Target sequence: MTRIALAARVADDARRLVAYLLEHDAASVQRKLAGIFQAIDALADNPLMGRAVHGGFRELVIGRDASGYLALYRYAPLDDTVYVLAIRSQREAGYLESLF

Starting antibody Fv: VH: QVQLVQSGAEVKKPGSSVKVSCKASGYTSRIYSISWVRQAPGQGLEYLGYIIIFLDLTNYNDKFKGRVTITADKSTSTAYMELSSLRSEDTAVYYCARSQLSSGDYGLDVWGQGTMVTVSS VL: DVVMTQSPLSLPVTLGQPASISCRSSQSLVDDDGDTELYWFQQRPGQSPRRLIYKVSNRDSGVPDRFSGSGSGTDFTLKISRVEAEDVGVYYCMQRLTDPATFGQGTKLEIK

Folding the sequences together gives this model.
Amino acid sequence: MTRIALAARVADDARRLVAYLLEHDAASVQRKLAGIFQAIDALADNPLMGRAVHGGFRELVIGRDASGYLALYRYAPLDDTVYVLAIRSQREAGYLESLF
Amino acid sequence: QVQLVQSGAEVKKPGSSVKVSCKASGYTSRIYSISWVRQAPGQGLEYLGYIIIFLDLTNYNDKFKGRVTITADKSTSTAYMELSSLRSEDTAVYYCARSQLSSGDYGLDVWGQGTMVTVSS
Amino acid sequence: DVVMTQSPLSLPVTLGQPASISCRSSQSLVDDDGDTELYWFQQRPGQSPRRLIYKVSNRDSGVPDRFSGSGSGTDFTLKISRVEAEDVGVYYCMQRLTDPATFGQGTKLEIK
């Protein structure tokens, strides 16, 4: 089974997404977070399902555009590991910090 | 196989506080929550709130907001529930229960053994 | 808060006969993804609750196939096709669509 590793910033990204959901009276923050991480965990079965993007990274689209999310990751075949580098909502202007 | 082990029974005076612990052992996925639920003698189940341990993020039932505090220690995989300003009607068994969020399951799939809290008037 | 209403509250059943427990929610439990956030629990005398069914109809591992869940929207049913002595206890439905989670009042199943 392909391993999934989360970069340290992913927790901060998740807290940012939660803050937005709470500000907009989301019915269940827990369900939205679970949906994001469930989609990420599916990469263990199909590491290449995200679309290829610049710099050798891949981007997983989660949910619909207006209320959807994105996960930036790379797959390292030699250690059979997906490295999740960042998450964001579709409404945000790219990933908030430079990754390289 | 995950187990939730809770701290032992407590007898408290009205006006005091109680803090119940809930330690998760065994395999736990990357993102989970611990919920707290209570049951007064002969009564049904009542939801208090939860913590998402990875994020140290809490949500409380408004009925208990201001009296209940839920915390966690990530290094020991232990959640805590503290109930303040105790009253005799707070006498109940207090349960912790897990939701394994990374699998998309929110339904309290594993429960602790319960902690009896008795508030003697 | 979403109100969960169970019926009956007391359910005496003859061994080997079917049992049916109703749970009704004050609003639809269908989420944005089309999942329905309805769960069933069993509490045997003197024990912690144990989950039986998640998301309406999915049995947990180790739950006998005589237990089945069904329903949609606001109306849900737990069925036991042939009641056994070990099924004695209180059964609860729970919604997890909105915070806080809320439970039905419980249905006490007894062998008559």

The target was a bacterial RelE/ParE family toxin from a type II toxin-antitoxin system. The largely helical site combined nonpolar residues (Ala11, Ala14, Val18, Leu33, Ala34, Phe37) with polar and charged ones (Gln30, Arg31, Lys32, Gln38, Asp41). Numbering is sequential along each chain. All structures and binding effects were computed rather than measured, and may be mistaken.

## Round 1: Leu101

Heavy-chain leucine 101, which lay against target Gln30 and Ala34, was mutated to methionine. Applied to the baseline (the best design so far), the mutation was predicted to be neutral and was not kept. Met101 retained both contacts and also reached target Leu33, without evident benefit.

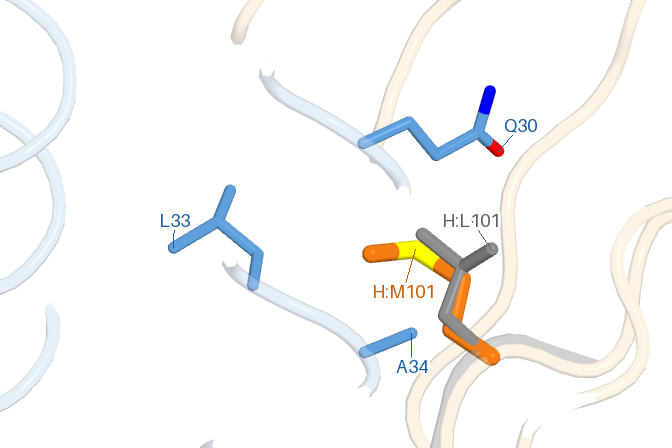
Heavy-chain leucine 101 (gray) to methionine (orange), with target Gln30, Leu33 and Ala34 (blue). Throughout, dashed lines are the polar contacts of just the one model drawn; the description keeps to bonds found in a majority of the models.

## Round 2: Ser103

Heavy-chain serine 103, which grazed target Gln38, was changed to asparagine. The computed verdict was neutral, and serine stayed. Asn103 made no stable target contact, suggesting that this side chain contributed little.

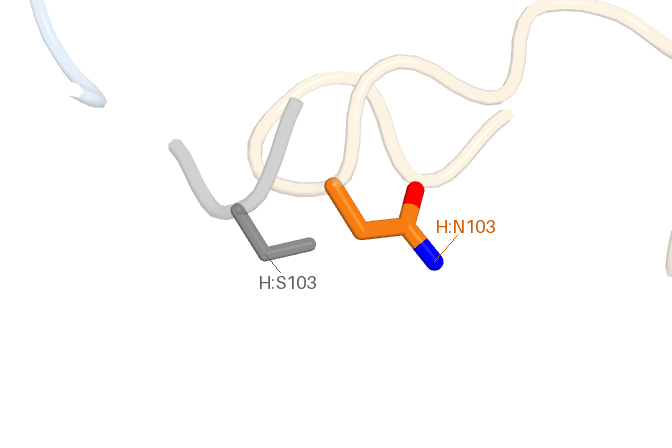
Heavy-chain serine 103 to asparagine, with no target residue near enough to draw.

## Round 3: Leu55

Heavy-chain leucine 55, nestled against target Ala11, Ala14 and Leu33, was mutated to lysine. Predicted binding was far weaker than the baseline's, and the variant was discarded. The complex could not be modelled reliably, but burying a charge against this nonpolar patch was probably costly.

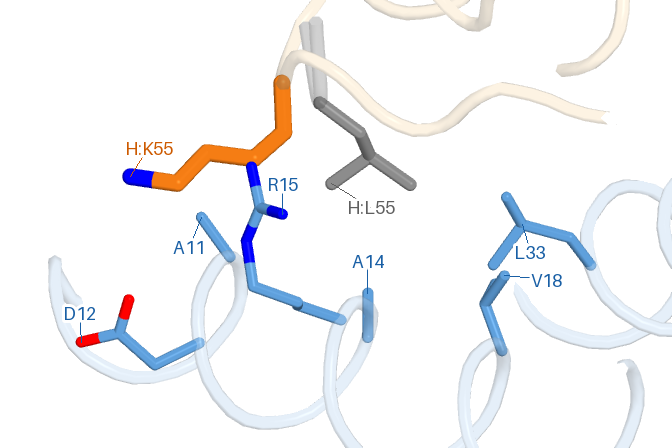
Heavy-chain leucine 55 to lysine, with target residues including Ala11, Ala14, Arg15 and Leu33.

## Round 4: Leu101 and Arg96

Heavy-chain leucine 101 to isoleucine was paired with light-chain arginine 96 to leucine. The original leucine contacted target Gln30 and Ala34, while the arginine skimmed Gln30 and Arg31. Engagement was expected to be preserved, and the baseline stood. Ile101 traded target Gln30 for Leu33, apparently an even exchange, and Leu96 only brushed target Ser28.

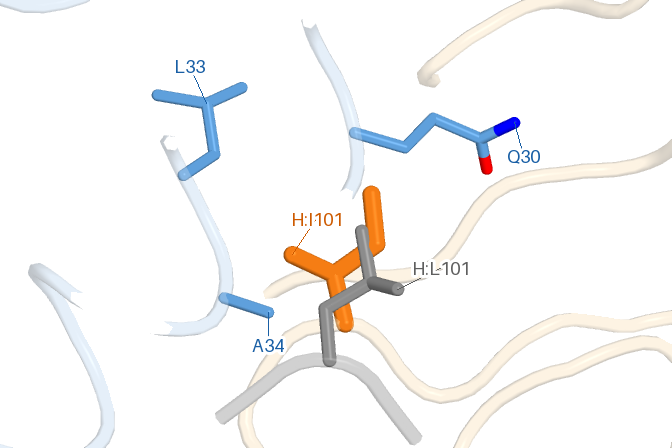
Heavy-chain leucine 101 to isoleucine, with target Gln30, Leu33 and Ala34.

## Round 5: Tyr50

Heavy-chain tyrosine 50, which rested on target Gln30, was mutated to phenylalanine. Modelled binding paralleled the baseline, so tyrosine remained. Phe50 kept the contact, implying that the hydroxyl was dispensable in this background.

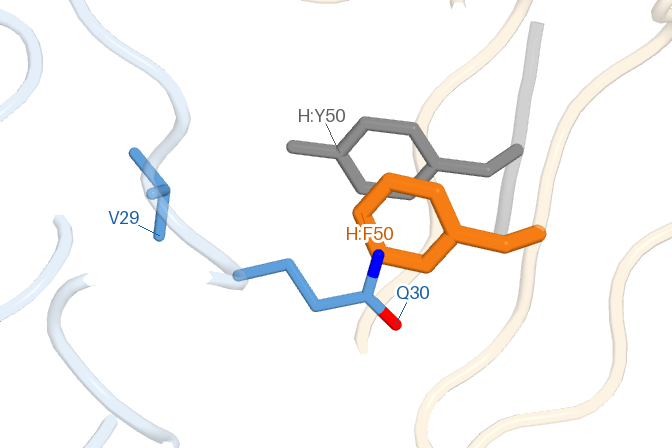
Heavy-chain tyrosine 50 to phenylalanine, with target Val29 and Gln30.

## Round 6: Arg30

Heavy-chain arginine 30 was changed to threonine. The arginine contacted target Ile4 and Leu6, hydrogen-bonded to the Ile4 backbone and formed a salt bridge with Asp41. The mutation was computed to be neutral and was set aside. Thr30 lost Ile4 but still met Leu6 and hydrogen-bonded to Asp41, so the positive charge seemed unnecessary.

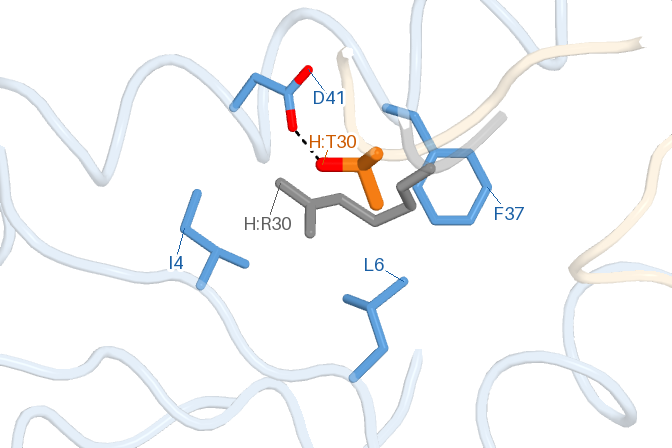
Heavy-chain arginine 30 to threonine, with target Ile4, Leu6, Phe37 and Asp41.

## Round 7: Arg96

Light-chain arginine 96, at the fringe of target Gln30 and Arg31, was mutated to asparagine. The predicted verdict was neutral, leaving the baseline unchanged. Asn96 touched the same residues just as faintly, which probably explained the tolerance.

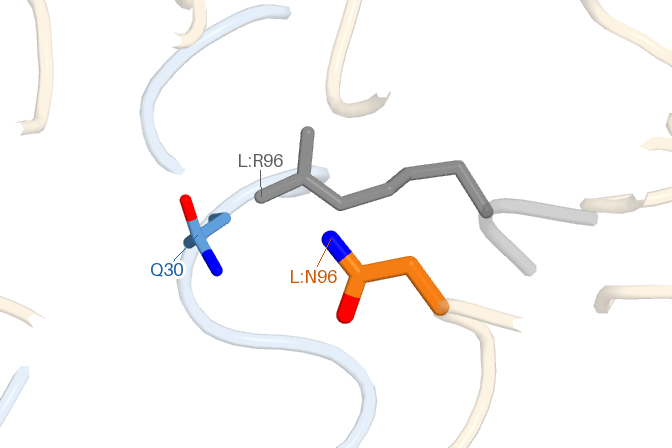
Light-chain arginine 96 to asparagine, with target Gln30.

## Round 8: Leu97

Light-chain leucine 97, whose backbone hydrogen-bonded to target Arg31, was changed to serine. Computed binding was on par with the baseline, which was retained. Ser97 made the same bond, presumably because it required no particular side chain.

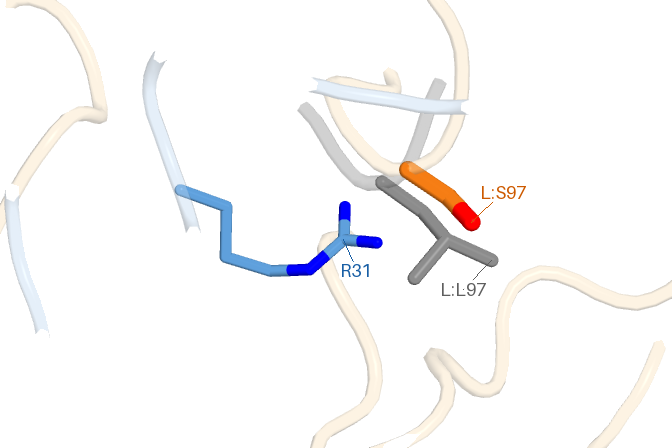
Light-chain leucine 97 to serine, with target Arg31.

## Round 9: Ser33

Heavy-chain serine 33, a hydrogen-bond partner of target Gln30, was mutated to aspartate. Engagement was predicted to be severely impaired, and the mutation was rejected. No dependable structure emerged, though a larger, charged group may have been hard to fit and desolvate beside Gln30.

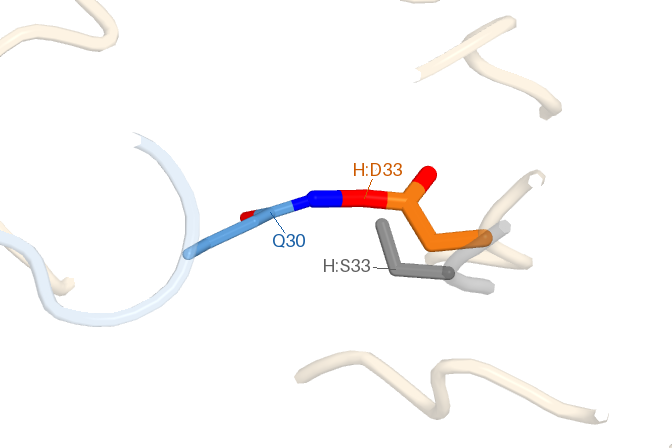
Heavy-chain serine 33 to aspartate, with target Gln30.

## Round 10: Arg30

Heavy-chain arginine 30, which engaged target Ile4, Leu6 and Asp41, was changed to lysine. Modelled binding matched the baseline, and arginine stayed. Lys30 held no persistent target contact, suggesting that the arginine's interactions were worth little.

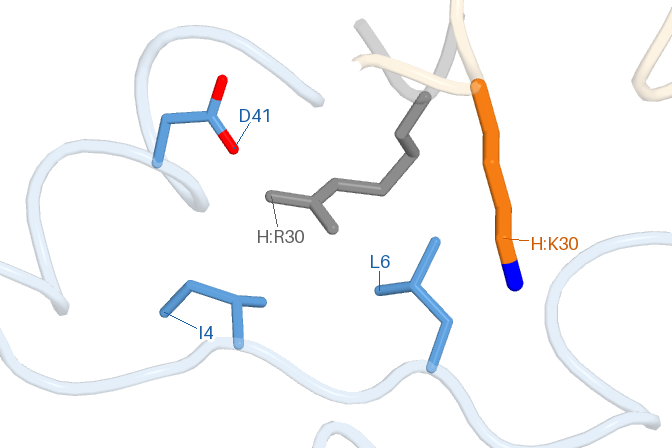
Heavy-chain arginine 30 to lysine, with target Ile4, Leu6 and Asp41.

## Round 11: Gly104

Heavy-chain glycine 104, which brushed target Gln38 from CDR-H3, was mutated to proline. The mutation was predicted to favor binding and entered the baseline.

Pro104 itself still only grazed Gln38. Elsewhere, heavy-chain Tyr50 gained a hydrogen bond to the target Gln30 backbone, and the heavy-chain Ser103 backbone gained one to Gln38. Light-chain Asp32 formed a salt bridge with target Arg31, while heavy-chain Arg30 lost its bridge to Asp41. Proline restricts backbone motion, so it may have held the loop in a shape suited to the helix.

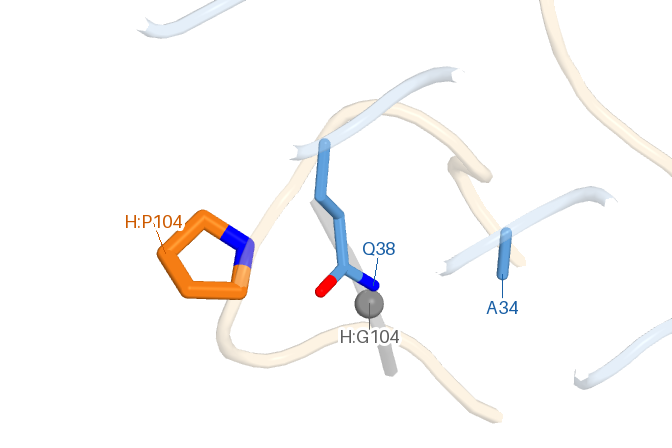
Heavy-chain glycine 104 to proline, with target Ala34 and Gln38.

## Round 12: Arg96 and Asp99

Light-chain arginine 96 to lysine accompanied light-chain aspartate 99 to asparagine. The arginine skimmed target Ser28, Gln30 and Arg31, and the aspartate hydrogen-bonded to Ser28 and, backbone to backbone, Ala27. The computed verdict was unfavorable, and both were dropped.

Asn99 lost both bonds, Lys96 merely grazed target Gln30, and light-chain Asp32 approached the like-charged target Asp25. Since position 96 had tolerated other residues, loosening at 99 seemed the likelier cause, although it was never tested alone.

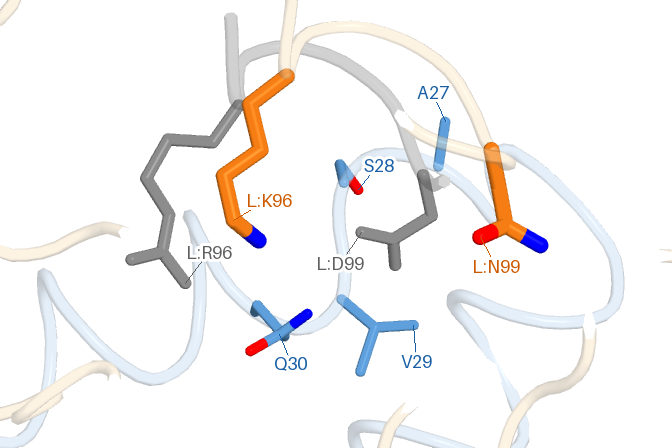
Light-chain aspartate 99 to asparagine and arginine 96 to lysine, with target Ala27, Ser28, Val29 and Gln30.

## Round 13: Phe54

Heavy-chain phenylalanine 54, which covered target Ala11, was mutated to arginine. Predicted binding was weaker than the baseline's, so phenylalanine remained. Arg54 lay against target Leu6 instead, and its charged tip probably suited this nonpolar surface less well than the ring had.

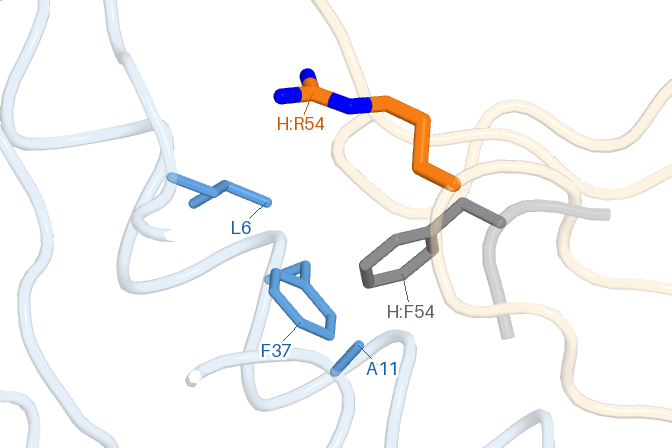
Heavy-chain phenylalanine 54 to arginine, with target Leu6, Ala11 and Phe37.

## Round 14: Pro104 and Leu97

Heavy-chain proline 104 to glycine was combined with light-chain leucine 97 to isoleucine. The proline lightly touched target Gln38, and the leucine now only skimmed Ala27, Ser28 and Arg31. Engagement was expected to be impaired, and neither was kept.

The Ile97 backbone bonded to target Arg31, but the heavy-chain Tyr50 hydrogen bond and light-chain Asp32 salt bridge gained in round 11 disappeared. Renewed loop flexibility was the likely reason, though isoleucine may have contributed.

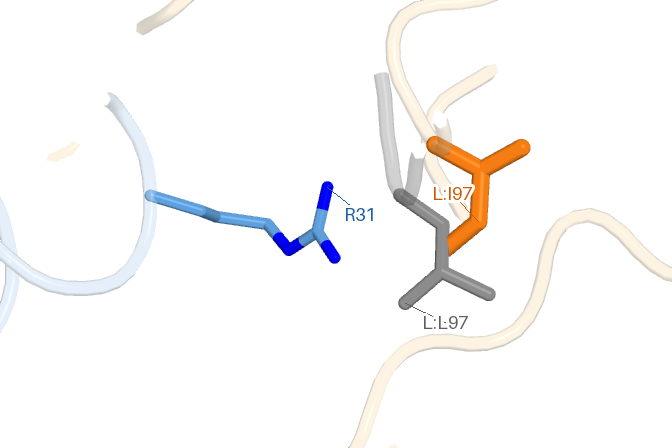
Light-chain leucine 97 to isoleucine, with target Arg31.

## Round 15: Leu57 and Leu97

Heavy-chain leucine 57, which contacted target Val18, and light-chain leucine 97, which skimmed target Ala27, Ser28 and Arg31, were both mutated to phenylalanine. The variant outperformed the baseline in modelled binding and replaced it.

Phe57 spanned target Val18, Leu22 and Val29, while Phe97 lay against Arg31 and bonded to it through the backbone. Broader nonpolar burial apparently outweighed the loss of salt bridges from light-chain Asp31 and Asp32 to target Arg31, but neither ring could be credited separately.

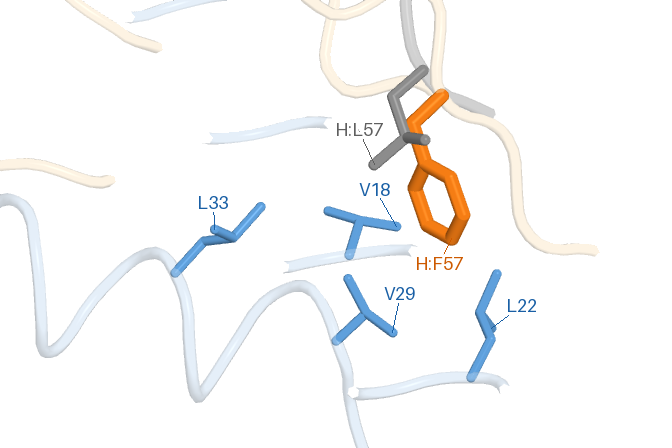
Heavy-chain leucine 57 to phenylalanine, with target Val18, Leu22, Val29 and Leu33.

## Round 16: Ser29

Heavy-chain serine 29, which had no stable target contact, was changed to asparagine. The mutation was predicted to be neutral and was not adopted, probably reflecting that Asn29 found no partner either.

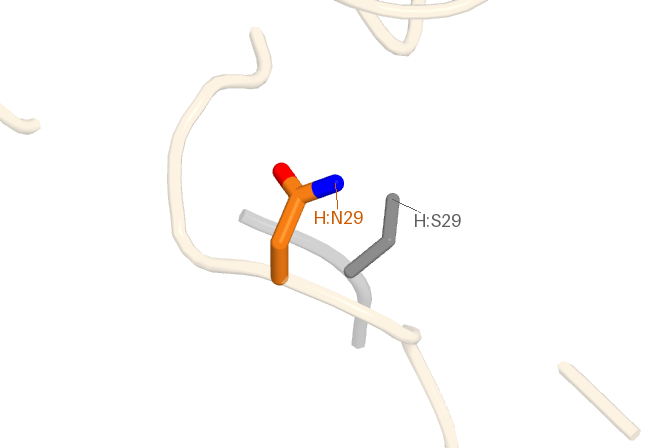
Heavy-chain serine 29 to asparagine, with no target residue near enough to draw.

## What the predictions favored

The best design overall: VH: QVQLVQSGAEVKKPGSSVKVSCKASGYTSRIYSISWVRQAPGQGLEYLGYIIIFLDFTNYNDKFKGRVTITADKSTSTAYMELSSLRSEDTAVYYCARSQLSSPDYGLDVWGQGTMVTVSS VL: DVVMTQSPLSLPVTLGQPASISCRSSQSLVDDDGDTELYWFQQRPGQSPRRLIYKVSNRDSGVPDRFSGSGSGTDFTLKISRVEAEDVGVYYCMQRFTDPATFGQGTKLEIK

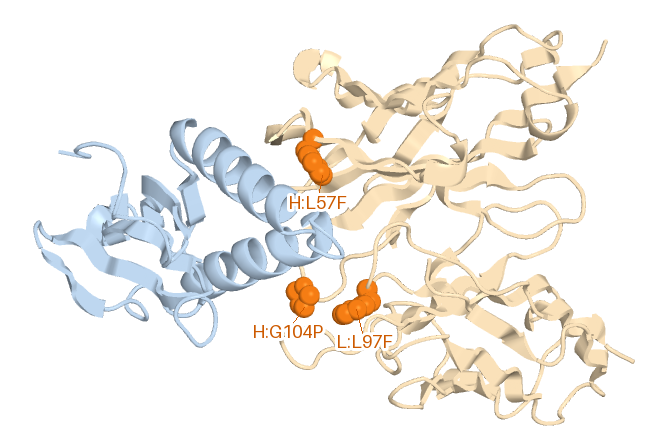
The final complex, with the target pale blue, the binder pale orange and side chains differing from the start as orange spheres.

This design carried heavy-chain glycine 104 to proline, heavy-chain leucine 57 to phenylalanine and light-chain leucine 97 to phenylalanine. It was predicted to bind far better than the start, with moderate confidence in its interface.

The predictions favored hydrophobic side chains at heavy-chain 54, 55 and 57, covering the target's nonpolar helical faces. Around target Gln30 and Ala34, they favored a small, neutral serine at heavy-chain 33 and proline at 104, and accepted either tested ring at 50 and several nonpolar residues at 101. In the light chain, the preferred design placed Phe97 against target Arg31 and kept Asp99 beside Ala27 and Ser28.

Heavy-chain 29, 30 and 103 and light-chain 96 tolerated substitution without gain. The changes to avoid were lysine at heavy-chain 55 and aspartate at 33, followed by arginine at 54 and glycine at 104. Overall, the modelled target appeared to reward nonpolar coverage and a constrained CDR-H3 more than individual salt bridges.